# Side-chain changes in a nanobody against an ABM domain-containing protein

Target, an ABM domain-containing protein from Methanobacteriaceae: MIIVNATITAKPGKRDELISKSQDLIKATRLEPGCISYNLYASTEDEDALVMIEQWENKEVLDTHMQTEHFKAFGVAIGDILAEELGIDLYSAEKV

Starting nanobody (VHH): EVQLVESGGGLVQAGGSLRLSCVASGIGASLSFMAWYRQPPGNERDWVATIIGRLVTYADSVKGRFTVSRDNAKNTLYLQMNSLEPEDTATYYCWDVLKDIWGQGTLVTVSS

This is the structural model for those sequences.
Amino acid sequence: MIIVNATITAKPGKRDELISKSQDLIKATRLEPGCISYNLYASTEDEDALVMIEQWENKEVLDTHMQTEHFKAFGVAIGDILAEELGIDLYSAEKV
Amino acid sequence: EVQLVESGGGLVQAGGSLRLSCVASGIGASLSFMAWYRQPPGNERDWVATIIGRLVTYADSVKGRFTVSRDNAKNTLYLQMNSLEPEDTATYYCWDVLKDIWGQGTLVTVSS
């Protein structure tokens, strides 16, 4: 199983816009074969900080996800409202 | 505004190697979410590889032969192409996904 923590920092005042622009991505991604879970979370302590926590069956289905039209469209849509580069952490994991 | 300039294309014999460069310049230039595409003569652009942070993914047709790397100090994305085949003949483009900006392309011709 692959776990992805994608840290997203919005520009001040852009958090709700980022959440709104993520909805089509989330909905479409959950329908992809091999997507176990795909959820966006907002920090309770930093109003500009969000994380997408993702679970994928393997690296191959994650690779397929990154070439989808909904993933590319999301990248284009949020480019103007990010304060920092995306933080991507990848883990190979098993549930204990 | 950000500009992308590809270079390193040329004529190479089958089995050969080339390294392409994509130099990003301008205010806000970043290599955090980039892709390589190629357009064979008379065809549509095909996806080659994507890099997000440290994660790199490749099209099946280039896995094991092509490698993406980057030098953040030079704001340069690289595509190392080994074991080139005539089917790899195309104009190669880099794409900044977050800014939706494409380079002008660099032509690679692979002869038999």

The target site comprised helical residues K59, L62, D63, M66, Q67, F71, K72, G75, V76 and G79, strand residues I88, D89 and L90, and loop residues L82, E85 and L86. The nanobody, numbered sequentially along its chain, met it with all three CDR loops and framework residues Y37 and W47. Every structure and outcome here was computed by a prediction model, and none was measured in an assay. Each variant was built on the running best and compared with it.

## L55→K/L98→F

In the starting binder, L55 (CDR2) packed against target K59, M66 and L90, and L98 (CDR3) against target G75, G79 and L82. The double variant ranked far worse and had no reliable pose. A lysine near target K59 or a bulky ring against the helix could have been responsible, but the changes were not separated.

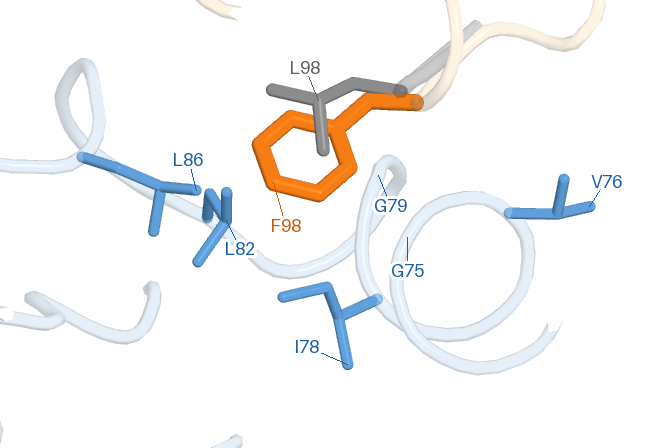
L98→F laid onto the earlier pose near target G75, G79 and L82, with the old side chain gray, the new one orange and target residues blue. Only one of the repeated predictions is pictured each time, with dashes for its possible hydrogen bonds; the text goes by what most predictions agree on, which may be fewer bonds.

## S32→K

Binder S32 (CDR1) rested against target E85. Lysine was computed to be unfavorable, and the complex could not be modelled with confidence. Despite the opposite charges, the long side chain may have fitted poorly.

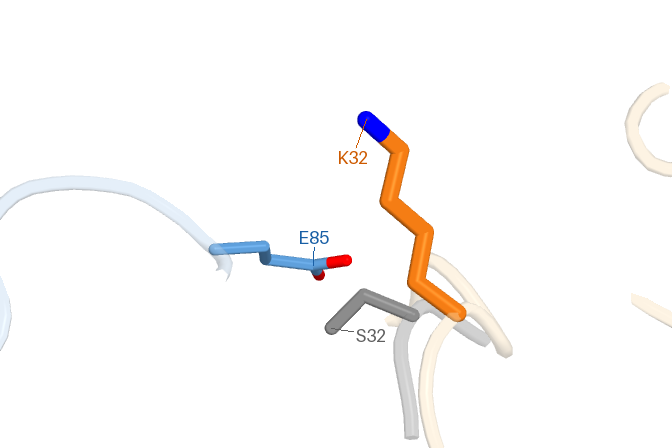
S32→K beside target E85.

## F33→Y/I52→V

Binder F33 (CDR1) contacted target F71, while I52 (CDR2) lay against target M66 and I88. The pair underperformed in silico, leaving the pose uncertain. A hydroxyl added to nonpolar surroundings might be costly, although neither change was isolated.

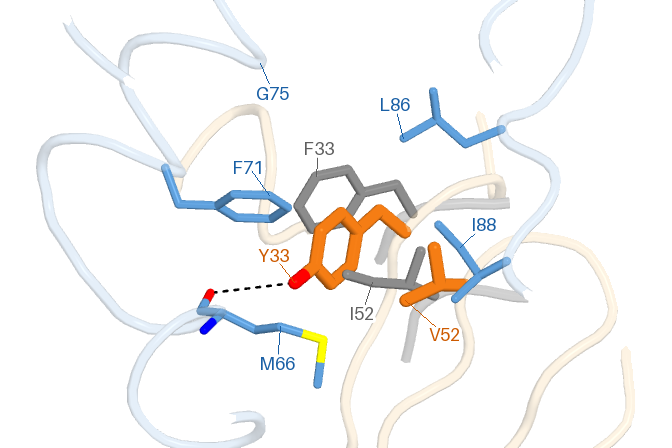
F33→Y/I52→V with target M66, F71, G75, L86 and I88.

## L98→N

This change replaced only the binder leucine lying over target G75, G79 and L82. It ranked far better and became the running best.

N98 hydrogen-bonded to the backbone of target G75 and packed on G79. Glycine leaves a helix backbone exposed, which probably suited a short polar side chain. Elsewhere, binder W47 and T50 gained hydrogen bonds to target Q67, and binder R54 to the target I88 backbone. Those from binder S30 to target E85 and binder Y37 to target K72 disappeared.

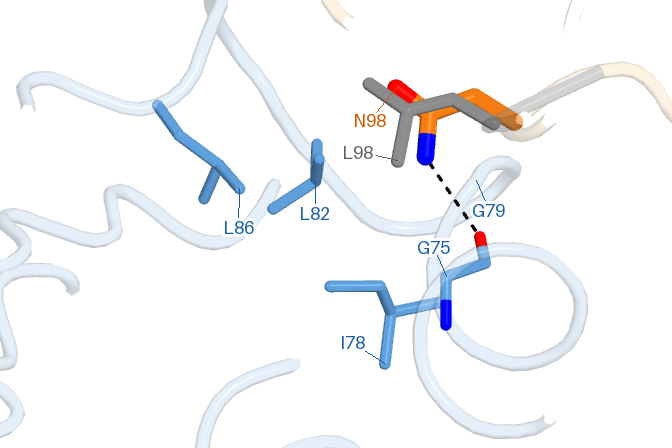
L98→N near target G75, G79 and L82.

## N98→Q

Glutamine lengthened the binder side chain that bonded to target G75 and touched G79. The predicted effect was strongly negative, with no dependable pose. One extra methylene plausibly carried the amide past its backbone partner.

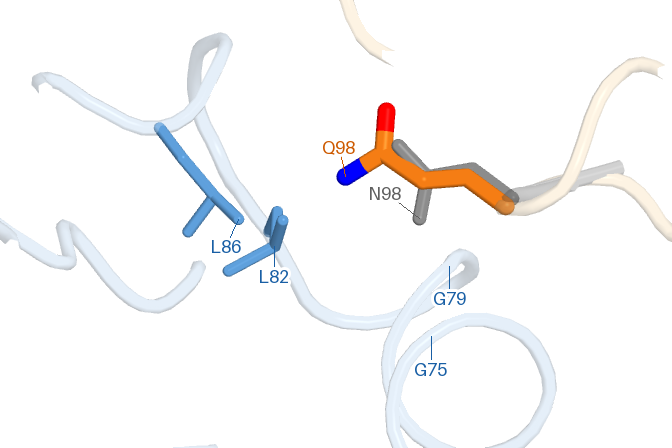
N98→Q near target G75 and G79.

## T50→P

Binder T50 (CDR2) formed a hydrogen bond with target Q67. The proline variant ranked worse. P50 packed against target M66 but could not keep that bond, and binder R54 lost its bond to target I88. Proline may also have distorted the start of the loop.

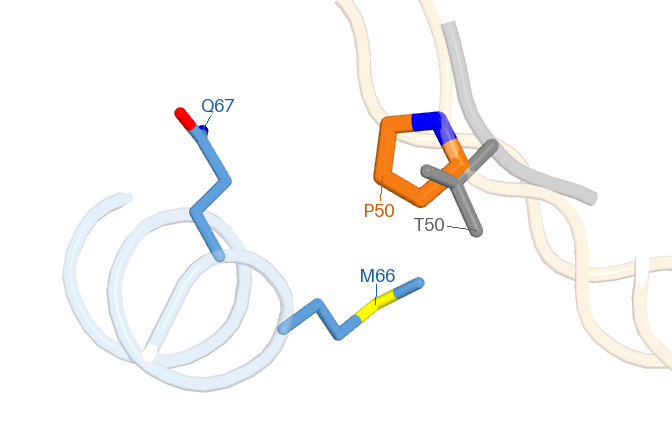
T50→P with target M66 and Q67.

## F33→S

The ring of binder F33 now covered target F71 and G75. Serine was expected to hurt substantially, and no convincing pose emerged. So small a polar residue probably left this nonpolar patch unfilled.

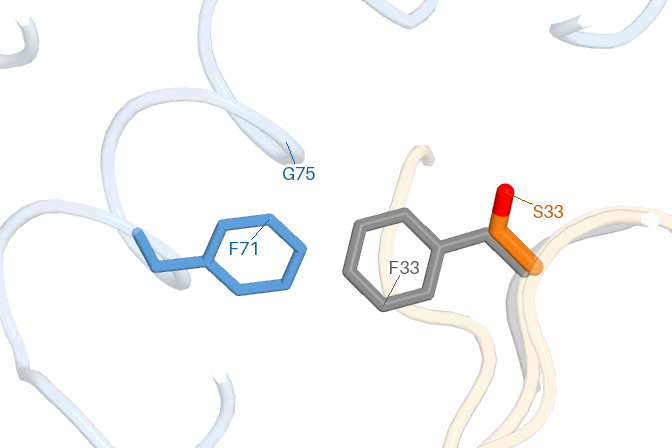
F33→S facing target F71 and G75.

## L55→D

Binder L55 sat against target M66 and L90. Aspartate underperformed by a wide margin in silico and gave no trustworthy complex. Placing a charge against these hydrophobic residues likely cost more than nearby target K59 could repay.

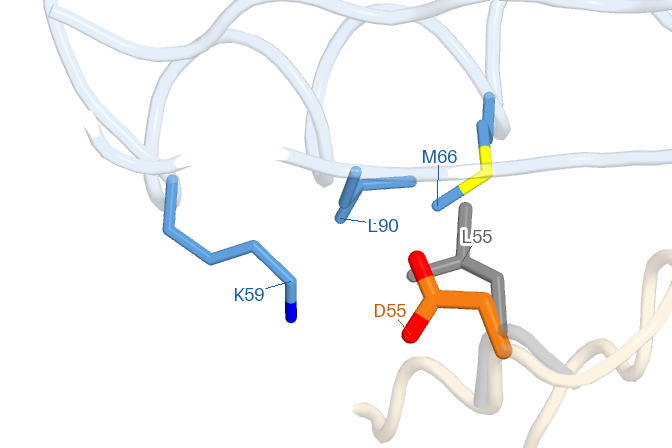
L55→D laid onto the earlier pose near target K59, M66 and L90.

## L55→Q/V97→H

Binder L55 contacted target M66 and L90, and V97 (CDR3) contacted target G75. Together the changes were computed to be highly unfavorable, and the pose was unresolved. Both put polar groups in place of aliphatic ones, so either could have weakened the packing.

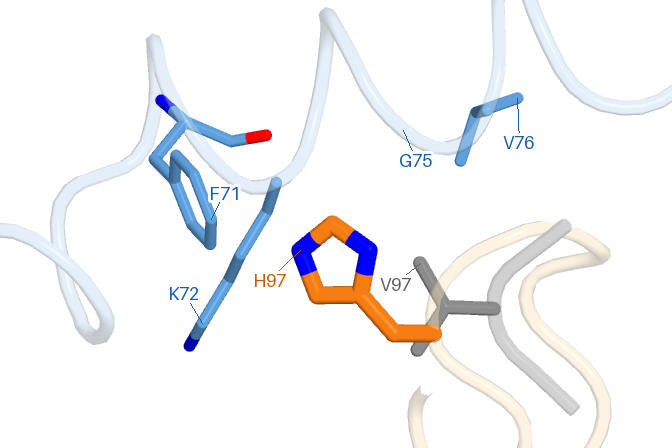
V97→H near target F71, K72, G75 and V76.

## L55→V

Valine shortened the binder side chain resting on target M66 and L90. The variant ranked about the same, and the running best was retained. V55 kept only the L90 contact. Binder Y37 regained its bond to target K72 while binder R54 lost its bond to target I88, shifts that may have offset each other.

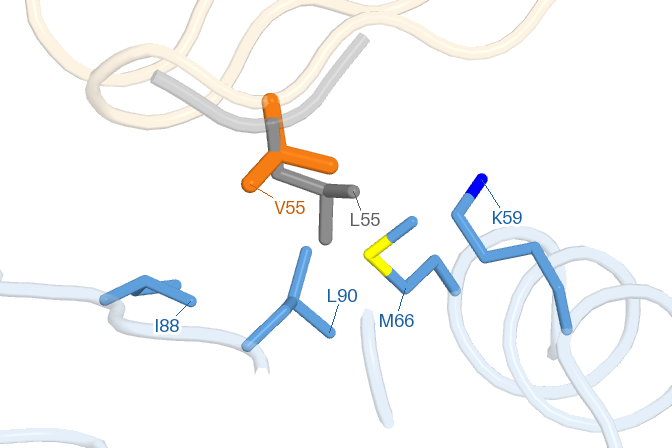
L55→V with target K59, M66, I88 and L90.

## W95→P

Binder W95 (CDR3) packed against target K72. With proline, the design ranked far worse and could not be placed reliably. Losing the broad indole surface and constraining the base of CDR3 were both plausible causes.

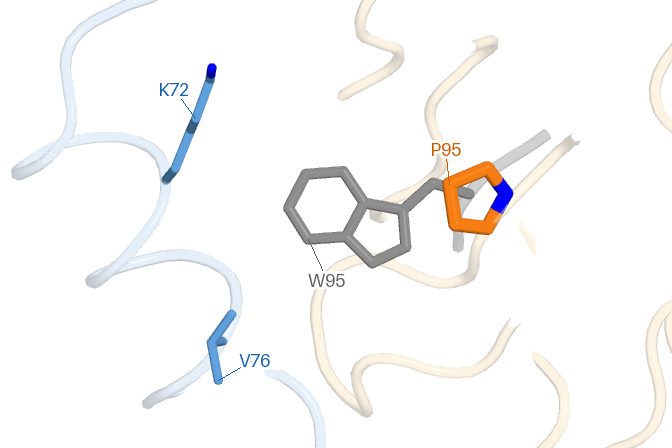
W95→P near target K72 and V76.

## I52→Y/T57→Y

In CDR2, binder I52 touched target M66, F71 and I88, and T57 touched target D63 and M66. The two tyrosines had a large negative predicted effect, yielding no credible pose. Crowding around target M66 was a likely reason, though it could not be assigned to either ring.

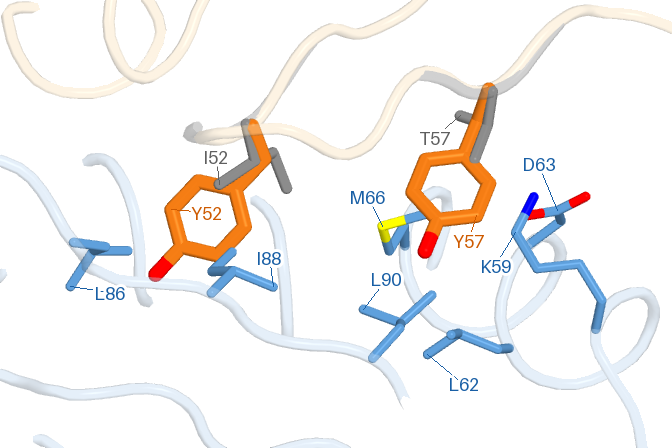
I52→Y/T57→Y laid onto the earlier pose around target D63, M66 and I88.

## T57→A

Alanine trimmed the binder threonine that faced target D63 and M66. This variant outperformed the running best in silico and replaced it, carrying N98 forward.

A57 kept both contacts. The backbone of neighboring binder V56 gained a hydrogen bond to target K59, suggesting that the smaller residue let CDR2 settle closer to the helix. Binder Y37 bonded to target K72 again, and binder W95 reached target V76. Binder W47 and T50 lost their bonds to target Q67, and binder I52 left target M66.

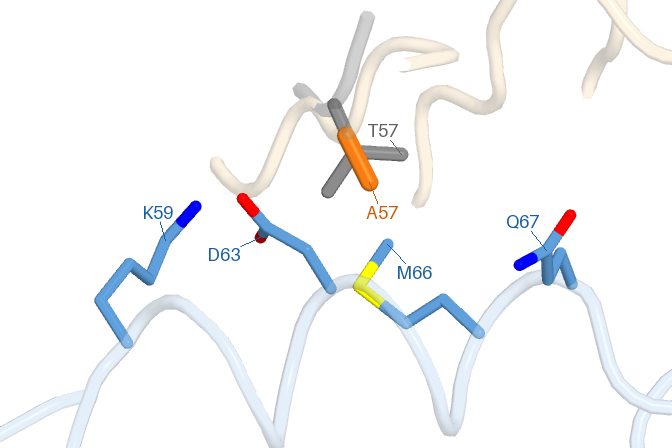
T57→A with target K59, D63, M66 and Q67.

## L55→Y

Binder L55 now lay among target L62, M66, I88 and L90. Tyrosine was computed to be roughly neutral and was not adopted.

Y55 preserved those contacts, touched target K59 and hydrogen-bonded to target D63. Binder T50 regained its bond to target Q67 and binder I52 met target F71, while binder A57 lost target M66. The ring apparently served as well as leucine, but the contacts did not explain why the added bonds brought no gain.

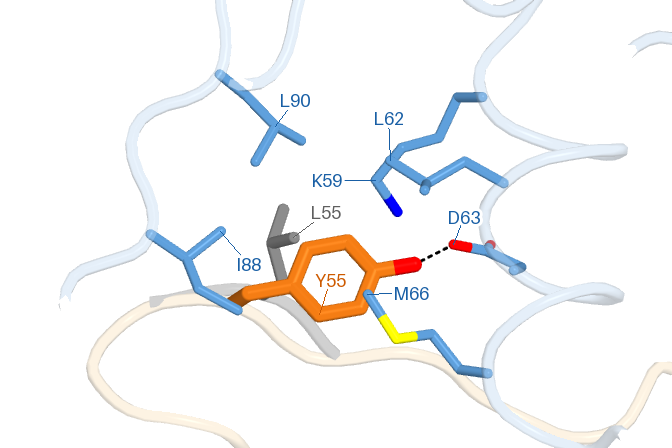
L55→Y among target K59, L62, D63, M66, I88 and L90.

## F33→S/L55→F

Binder F33 covered target F71 and G75, and L55 packed on target L62, M66, I88 and L90. The combination was expected to hurt greatly and lacked a reliable pose. F33→S alone had done similar damage, so it could account for the result without any penalty from F55.

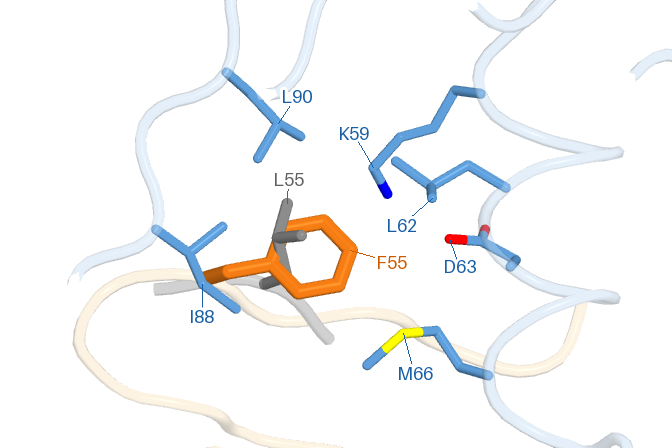
L55→F near target L62, M66, I88 and L90.

## I52→T/A57→S

Binder I52 contacted target I88, and A57 contacted target D63 and M66. This variant ranked far worse. S57 kept both contacts and added a hydrogen bond to target D63, whereas T52 only grazed target M66, F71, L86 and I88. A polar group in that hydrophobic pocket may have been the cost, but neither change was tested alone.

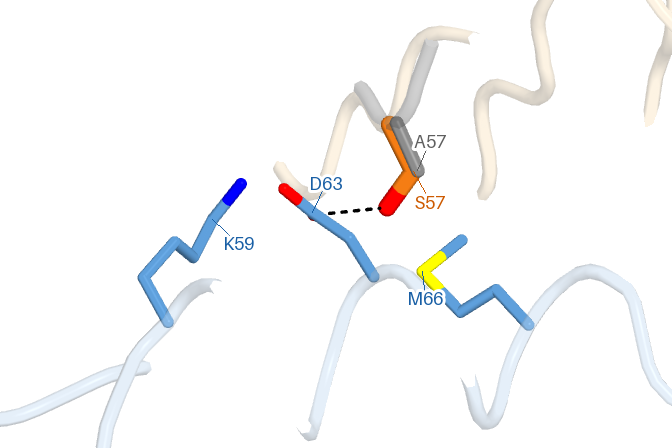
A57→S with target K59, D63 and M66.

## S32→G/I52→V

Binder S32 lay against target E85, and I52 against target I88. The predicted effect was positive, and both changes joined A57 and N98 in the running best.

G32 made only marginal contact with target E85, while V52 packed on target F71 and L86. Glycine may have relaxed CDR1, or valine may have fitted the pocket better. Since I52→V had also been part of an unfavorable pair with F33→Y, its own contribution remained uncertain.

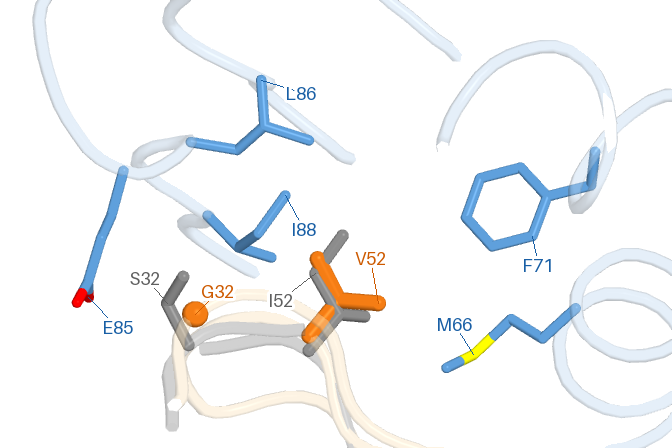
S32→G/I52→V with target M66, F71, E85, L86 and I88.

## F33→V

Valine replaced the binder ring lying on target F71 and G75. The change was computed to be strongly unfavorable and was discarded. V33 scarcely reached target L86, and binder L55 lost target I88. Binder V52 gained contact with target M66, and binder R70 formed a salt bridge with target E85, but these apparently could not replace the aromatic packing.

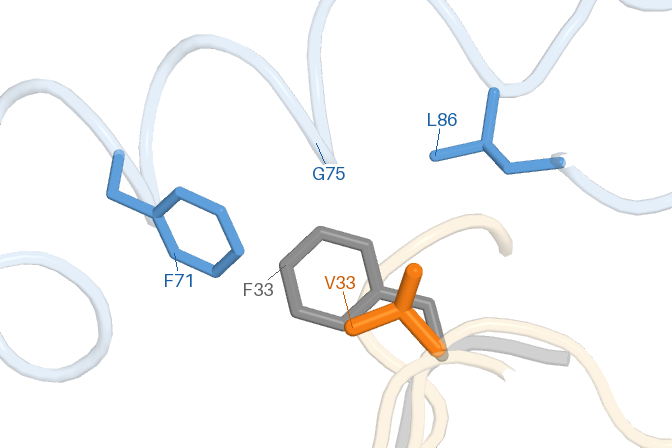
F33→V near target F71, G75 and L86.

## Final design and target preferences

The overall best carried S32→G/I52→V/T57→A/L98→N. It ranked far better than the starting nanobody, with a confidently predicted interface.

Final sequence: EVQLVESGGGLVQAGGSLRLSCVASGIGASLGFMAWYRQPPGNERDWVATIVGRLVAYADSVKGRFTVSRDNAKNTLYLQMNSLEPEDTATYYCWDVNKDIWGQGTLVTVSS

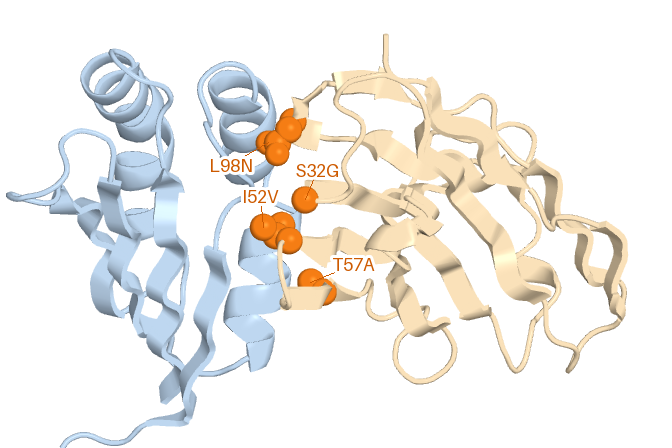
The final complex, with the target pale blue, the binder pale orange and side chains that differ from the start as orange spheres.

The predictions favored a largely hydrophobic interface with a few well-placed hydrogen bonds. Binder position 33 needed phenylalanine over target F71 and G75, and tryptophan at 95 covered target K72 and V76. Position 55, facing target L62, M66, I88 and L90, accepted leucine, valine or tyrosine. The best design had a compact aliphatic residue at 52, against target F71 and L86, and glycine at 32, although these two were adopted together.

The clearest single gains came from asparagine at binder position 98, bonded to the exposed backbone of target G75, and alanine at 57, close against target D63 and M66. Binder Y37, R54 and the V56 backbone supplied further hydrogen bonds to target K72, the I88 backbone and K59, respectively.

The predictions argued against serine or valine at binder position 33, aspartate at 55, lysine at 32, glutamine at 98 and proline at 50 or 95. Paired changes also cautioned, less firmly, against threonine at 52 and bulky rings at 52 and 57. An added hydrogen bond or salt bridge did not by itself improve a design's ranking, particularly where hydrophobic packing was lost.